# Design review: a nanobody against glutaredoxin

The target is a glutaredoxin from an unclassified Actinomycetota bacterium.

Target sequence: MSSILFVTRAGCMLCAEARPLVETEAARRGHAFEVADIDRLDWQARWGDRVPVVLRDGVEVLSGRFTRRLIRRALR

Starting nanobody, numbered sequentially along the chain: EVQLVESGGGLVQAGGSLRLSCAASGRTSSSLIVGWFRQAPGKERTFVARILLLVDLTYYADSVKGRFTISRDNAKNTVYLQMNSLKPEDTAIYYCAATPVSGWSEDDYYWGQGTQVTVSS

A model of the two together, with the target as the first chain:
């Protein structure tokens, strides 16, 4: 239904904790799920201090710290 | 599978401008990064610029910052490289390339056949 992009970086504990929750909810809703590592792509200036970031169809819907409830709302 | 066709190369005098085009076709279920690389005679292929199509997020090699601009035309599935203030050192074959955002390395890129840019002094 939608395309979900999870923006992450190495060594990000919030990212590691959030990724499986976002991935699981995306799968439950039938959304495509992809991961982008900002360090591999050198996009630190855009998102470096704000990871994890979740984009839904190119629109940022979550960033930083977010709950399971917020994940479910953002990906409904 | 994605196919890429570059166009717009040619001969231009130093200080001039040139716009390269990369027409993308085919199907993909992934978000794409599209970019330009160049290869001067006897040198390795090097990165020039890329754009993440999903959000129009761009990144440039230091050697071209401020002179080159990568952009896209959503209506035509085309990515452009506007090259201004060209120098003889910019002479190269320019390749368009595309990869999924989850791509691992240059080995995961789909490549065009290249277009020659020659900058004379």
């Amino acid at each position: 239904m939608s395309s979900i992009l999870f923006v992450t970086r190495a060594g990000c504990m919030l990212c590691a904790e959030a990724r499986p929750l976002v991935e699981t909810e995306a799968a439950r809703r039938g959304h495509a799920f992809e991961v982008a590592d900002i360090d591999r792509l050198d996009w630190q200036a855009r998102w470096g201090d704000r990871v994890p970031v979740v984009l839904r169809d190119g629109v940022e819907v979550l960033s930083g710290r977010f709950t399971r409830r917020l994940i479910r709302r953002a990906l409904r | 599978e994605v196919q890429l066709v570059e166009s717009g190369g040619g001969l231009v005098q130093a200080g001039g401008s040139l716009r390269l085009s990369c027409a993308a076709s085919g199907r993909t279920s992934s978000s794409l990064i599209v970019g330009w690389f160049r290869q001067a005679p006897g040198k390795e292929r090097t990165f020039v610029a890329r754009i993440l199509l999903l959000v129009d997020l761009t990144y440039y090699a230091d050697s071209v910052k401020g002179r080159f601009t990568i952009s896209r035309d959503n209506a035509k599935n085309t990515v452009y490289l506007q090259m201004n203030s060209l120098k003889p050192e910019d002479t190269a074959i320019y390749y368009c390339a595309a990869t999924p955002v989850s791509g691992w390395s240059e080995d995961d890129y789909y490549w065009g056949q290249g277009t020659q840019v020659t900058v004379s002094s």

All structures and changes in binding described here are predictions, and none has been measured.

## CDR2 and the base of CDR3

The starting design is the first reference, and the first variant makes the mutation R50F in its CDR2. Arg50 forms a salt bridge with target Asp42, hydrogen-bonds to the backbone of target Leu41 and packs against target Trp43. Predicted binding is weaker, and the variant has no reliably modelled position on the target. Phenylalanine could pack against a tryptophan, but it offers neither a charge nor a side-chain hydrogen bond, which probably explains the loss.

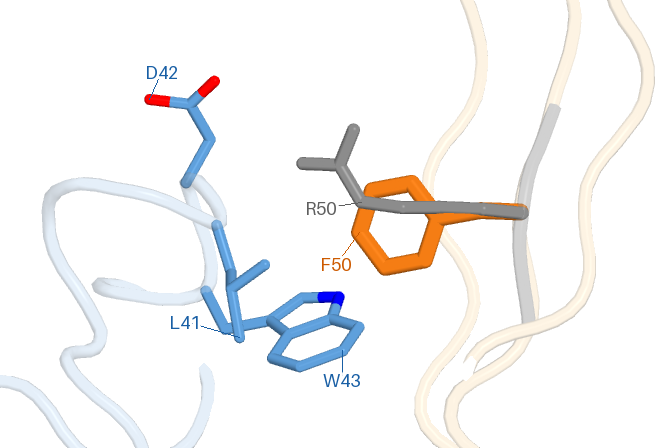
R50F, overlaid on the reference pose near target Leu41, Asp42 and Trp43, with the old side chain in gray, the new one in orange and target residues in blue. Each close-up shows one of several predicted models, with close polar atoms joined by dashes; a bond that most other predictions lack is treated as absent in the text.

T99S removes a methyl group from Thr99, a CDR3 residue with no persistent target contact. Predicted affinity decreases, and the binding pose becomes uncertain. The contacts do not explain this result.

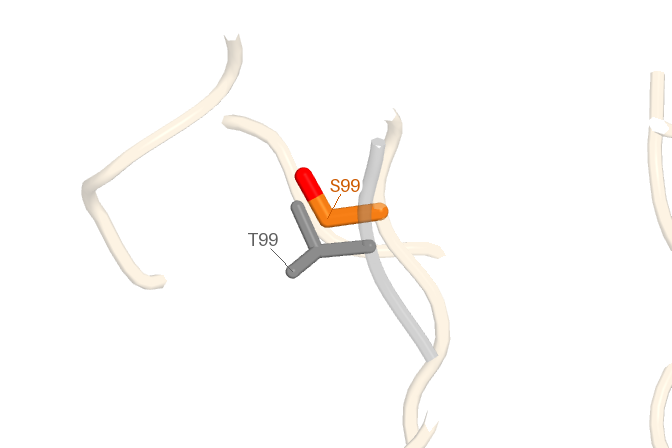
T99S, with no target residue near enough to be drawn.

L54H replaces a CDR2 leucine that rests on target Leu5, in a strand, and Gly58, in a loop. The mutation is predicted to impair binding, and no dependable pose emerges. A polar, rigid ring probably suits this nonpolar surface less well than an aliphatic chain.

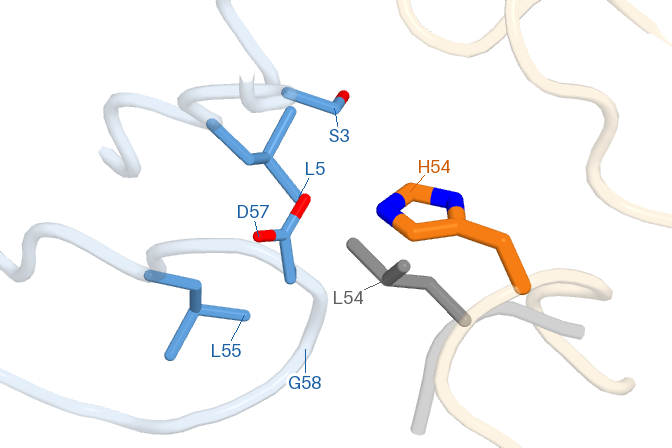
L54H among target Ser3, Leu5, Leu55, Asp57 and Gly58.

## Contacts across the three loops

One variant combines S31D in CDR1 with V101L, W104S and D108L in CDR3. Ser31 hydrogen-bonds to target Glu34 through side chain and backbone, and Val101 packs against target Leu5 and Glu34. Trp104 only grazes target Arg40, while Asp108 has no regular partner on the target. The result is a predicted loss, with the pose unresolved. An aspartate beside Glu34 could be repelled, but the four effects cannot be separated.

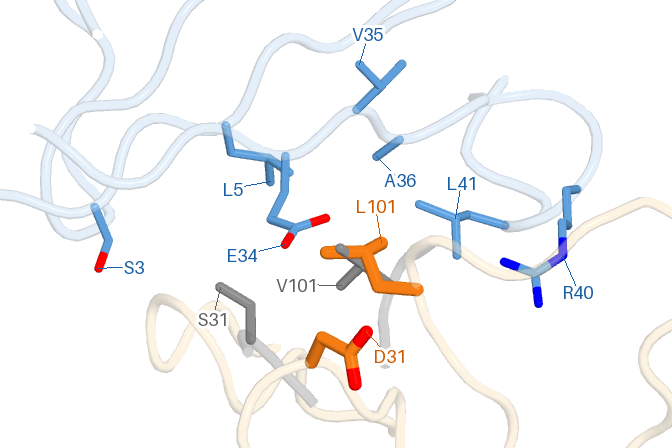
V101L and S31D, with target residues including Leu5, Glu34 and Arg40.

V55Q changes a CDR2 valine that lies against target Trp47 and Gly58. Predicted binding is weaker, and the nanobody's placement is unclear. Glutamine likely brings too long and polar a side chain to a spot that suits a compact hydrophobic one.

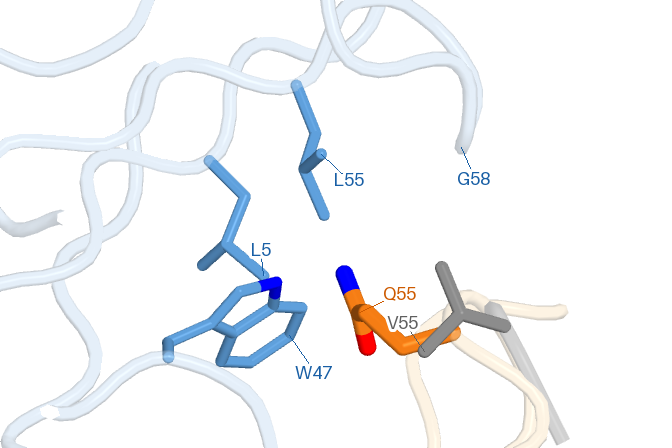
V55Q, overlaid on the reference pose near target Leu5, Trp47, Leu55 and Gly58.

S31G, R50I, L52I and Y59Q are made together. Ser31 hydrogen-bonds to target Glu34, and Arg50 engages target Leu41, Asp42 and Trp43. In CDR2, Leu52 also leans on Trp43, and Tyr59 on Asp42. Predicted affinity decreases, with no trustworthy pose. Losing the arginine's polar contacts may contribute, as with R50F, although any of the four mutations could be responsible.

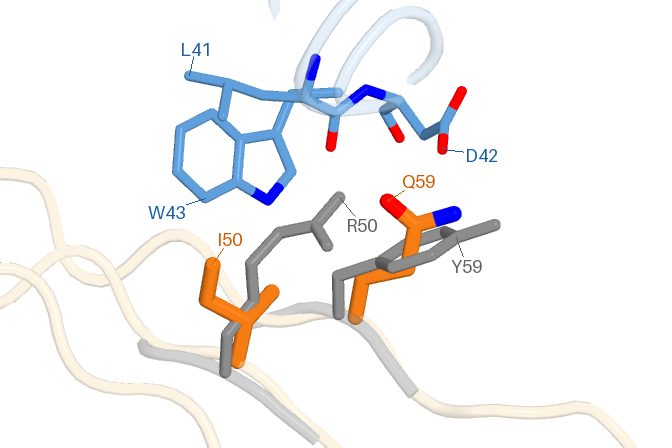
Y59Q and R50I, overlaid on the reference pose beside target Leu41, Asp42 and Trp43.

Another variant combines L32Y in CDR1 with L54M, T99S and G103K. Neither Leu32 nor Thr99 stays in contact with the target. Leu54 covers target Leu5 and Gly58, and the backbone of Gly103 hydrogen-bonds to target Arg40. Predicted binding is stronger, and this variant becomes the reference.

Met54 keeps the leucine's contacts and also reaches target Ser3 and Leu55, whereas Tyr32, Ser99 and Lys103 make no lasting contact in this model. The hydrogen bonds to target Glu34 pass from the nanobody's Ser30 and Ser31 to its Ser102, leaving Ser31 simply packed against the glutamate. Wider coverage by the flexible methionine is a plausible benefit, but no variant isolates it. T99S, unfavorable alone, is carried forward with the rest.

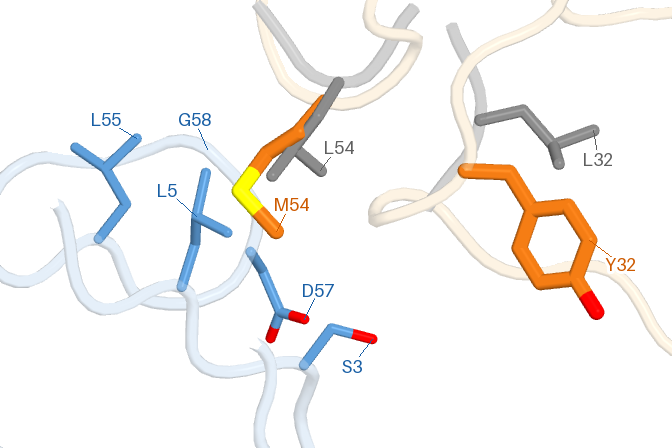
L54M and L32Y, with target Ser3, Leu5, Leu55, Asp57 and Gly58.

## Around target Leu41, Asp42 and Trp43

L52I is tried alone, at the leucine that packs against target Trp43. The predicted loss is large, and the complex cannot be modelled with confidence. Isoleucine is equally large and hydrophobic but branches closer to the backbone, so this position appears to depend on side-chain shape.

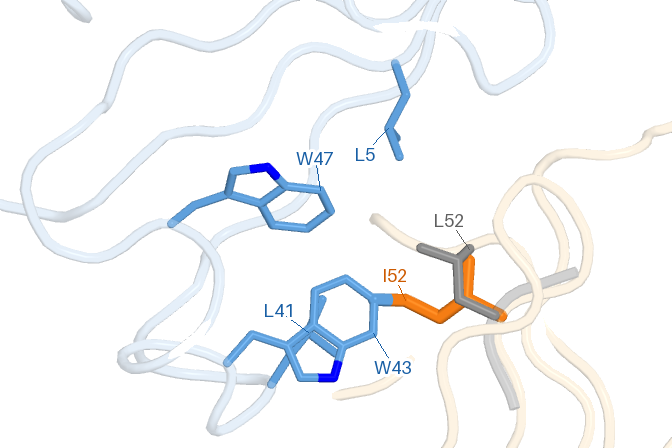
L52I near target Leu5, Leu41, Trp43 and Trp47.

S29G, S30D and I33D in CDR1 come with Y59M. Ser29 and Ser30 brush target Ser3, Ile33 packs against target Leu41 and Trp43, and Tyr59 rests on target Asp42. Predicted binding is much weaker, and the pose is undetermined. Placing Asp33 against hydrophobic residues could be costly, though the variant does not single out a cause.

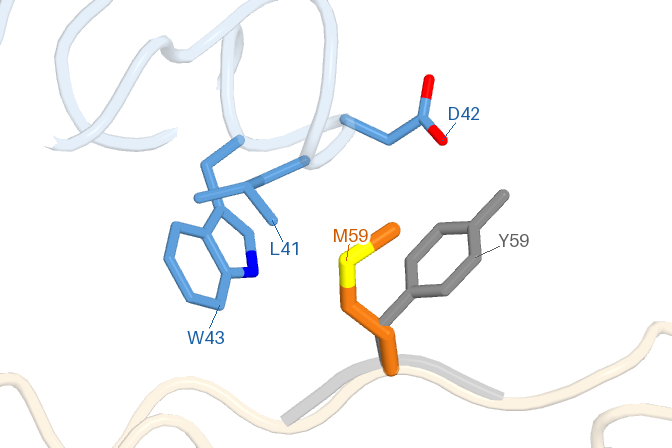
Y59M, overlaid on the reference pose next to target Leu41, Asp42 and Trp43.

Y59S removes the aromatic ring that lies against target Asp42. It is predicted to improve binding and joins the reference. Ser59 hydrogen-bonds to the backbone of target Leu41. Nearby, the nanobody's Thr58 gains a backbone hydrogen bond to target Trp43, and its Arg50 picks up packing against that tryptophan. The small side chain probably lets CDR2 settle closer while supplying a well-placed hydroxyl.

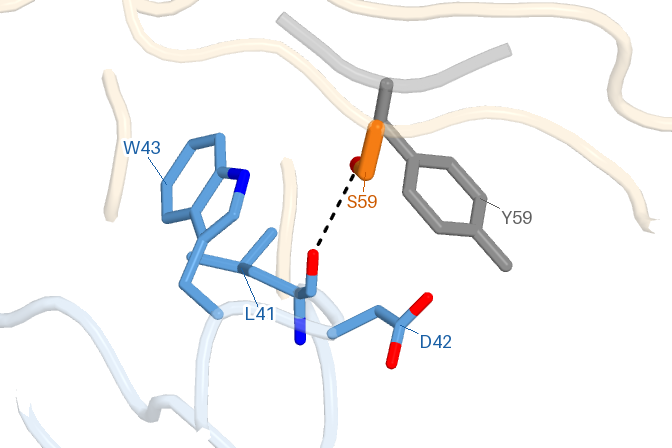
Y59S beside target Leu41, Asp42 and Trp43.

## CDR3 near target Glu34 and Arg40

D107E lengthens a CDR3 aspartate that only skims target Arg40. Predicted affinity decreases. Glu107 has the same charge but no consistent target contact. So marginal a change at the interface does little to explain the loss.

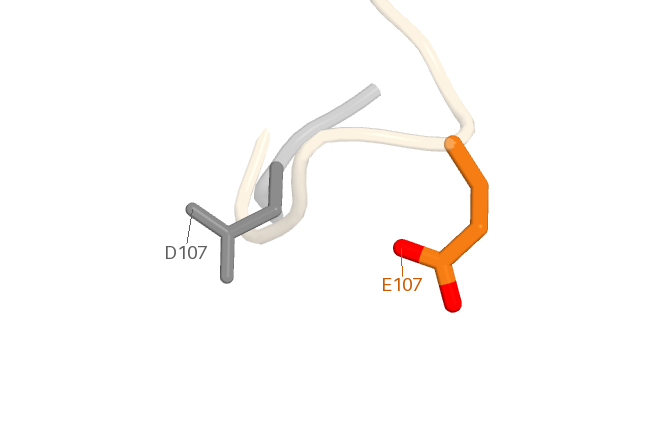
D107E, with the reference nanobody overlaid on the new pose and no target residue near enough to be drawn.

W104Y swaps one aromatic for another at Trp104, which in the current reference packs against target Leu41. Predicted binding is essentially unchanged, so the reference stays. Tyr104 packs against target Arg40 and Leu41 and hydrogen-bonds to the backbone of target Asp37. Meanwhile, Val101 leaves target Leu5, and the nanobody loses backbone hydrogen bonds from Ser102 to target Glu34 and from Ser105 to target Arg40. The gains and losses seem to cancel.

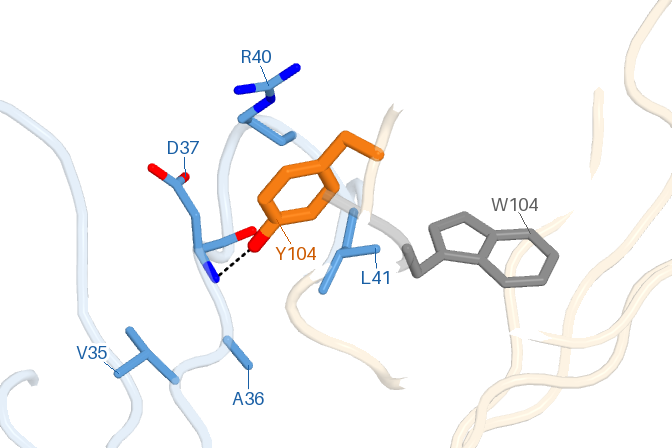
W104Y with target Val35, Ala36, Asp37, Arg40 and Leu41.

P100D replaces a CDR3 proline in light contact with target Glu34. The mutation is predicted to impair binding severely. Asp100 presses against Glu34, bringing negative charges close together. Repulsion is the likely cause, and losing proline's restraint on the loop may add to it.

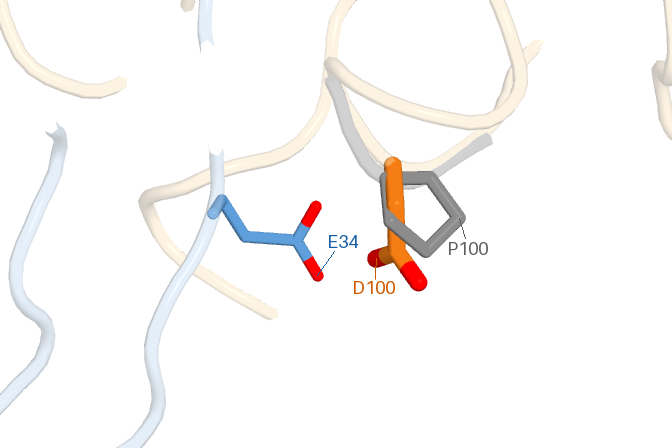
P100D next to target Glu34.

W104E puts an acidic side chain in place of the tryptophan that rests on target Leu41. The predicted gain is large, and this variant becomes the reference. Glu104 packs against target Arg40, Val101 gains a backbone hydrogen bond to that arginine, and Ser102 adds packing against target Val35. Ile33 loses its contacts with target Leu41 and Trp43, and Val101 its contact with target Leu5.

A negative charge probably suits the surroundings of Arg40, although no salt bridge appears in this model, and removing the ring may let CDR3 sit differently. Either effect would fit the lack of change with tyrosine, which is uncharged and still bulky.

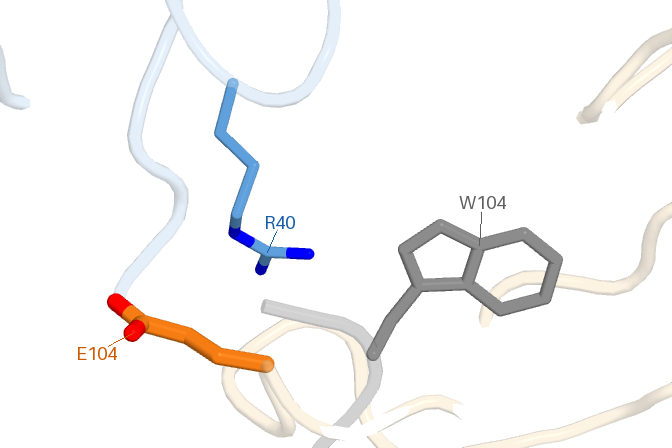
W104E beside target Arg40, with the reference nanobody overlaid on the new pose.

## The CDR2 face and the rim of CDR3

R50W, L57E, S59Y and S102F form a single variant. Arg50 and Ser59 hydrogen-bond to the backbone of target Leu41, and Arg50 also packs against Leu41 and Trp43. Leu57, in CDR2, lies across the target's helical residues Trp43, Arg46 and Trp47. Ser102 hydrogen-bonds to target Glu34 and touches Val35. Predicted affinity decreases sharply, and no credible pose is found. Bulky rings replace hydrogen-bonding side chains and a charge replaces hydrophobic packing, so several causes are possible.

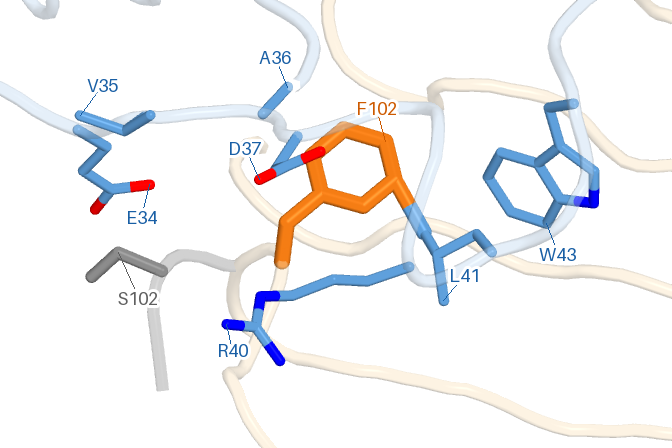
S102F with target residues including Glu34, Val35, Arg40 and Leu41.

Y109W enlarges a CDR3 tyrosine that makes only glancing contact with target Arg40. Predicted binding is weaker. Trp109 remains just as peripheral, while the nanobody's Glu104 now forms a salt bridge with Arg40. The contacts do not account for the loss, and they show that a new salt bridge need not mean stronger predicted binding.

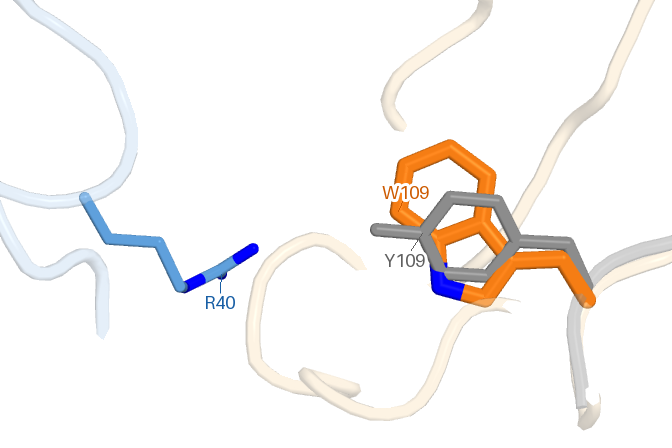
Y109W near target Arg40.

## The resulting design

The best design is the reference established by W104E. It carries L32Y, L54M, Y59S, T99S, G103K and W104E. Its interface is modelled with confidence, and its predicted binding is much stronger than that of the starting design.

Final sequence: EVQLVESGGGLVQAGGSLRLSCAASGRTSSSYIVGWFRQAPGKERTFVARILLMVDLTSYADSVKGRFTISRDNAKNTVYLQMNSLKPEDTAIYYCAASPVSKESEDDYYWGQGTQVTVSS

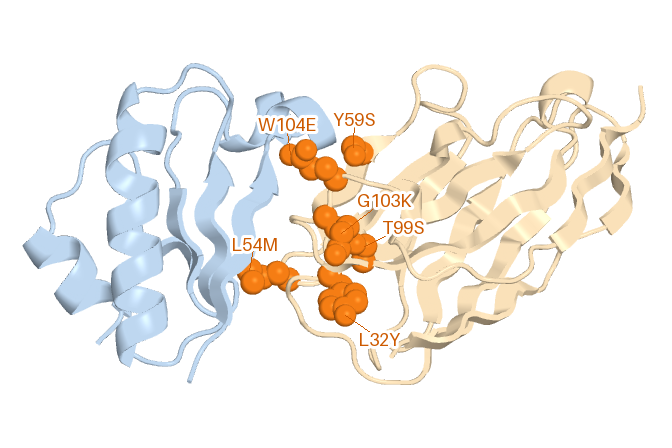
The whole final complex, with the target in pale blue, the nanobody in pale orange and the side chains that differ from the start as orange spheres.

## What the target wants from a binder

The predictions favor hydrophobic CDR2 side chains of the right shape. Leu52 and Leu57 cover target Trp43, with Leu57 extending to Arg46 and Trp47. Met54 spans target Ser3, Leu5, Leu55 and Gly58, and Val55 also rests on Gly58. Support is most direct for leucine at 52 and valine at 55, since Met54 arrives in a group and Leu57 is never changed alone.

At the backbone of target Leu41, the models favor hydrogen-bond donors: arginine at nanobody position 50 and a small serine at 59. Arg50 also packs against target Leu41 and Trp43, while its initial salt bridge is absent from the final model.

In CDR3, they favor glutamate over an aromatic at 104, beside target Arg40, which also forms hydrogen bonds with the backbones of Val101 and Lys103. Ser102 supplies the hydrogen bonds to target Glu34.

The predictions argue against an acidic residue at 100, polar replacements at 54 and 55, isoleucine at 52 and phenylalanine at 50. They also disfavor glutamate at 107 and tryptophan at 109, so even conservative mutations at the edge of this interface need checking.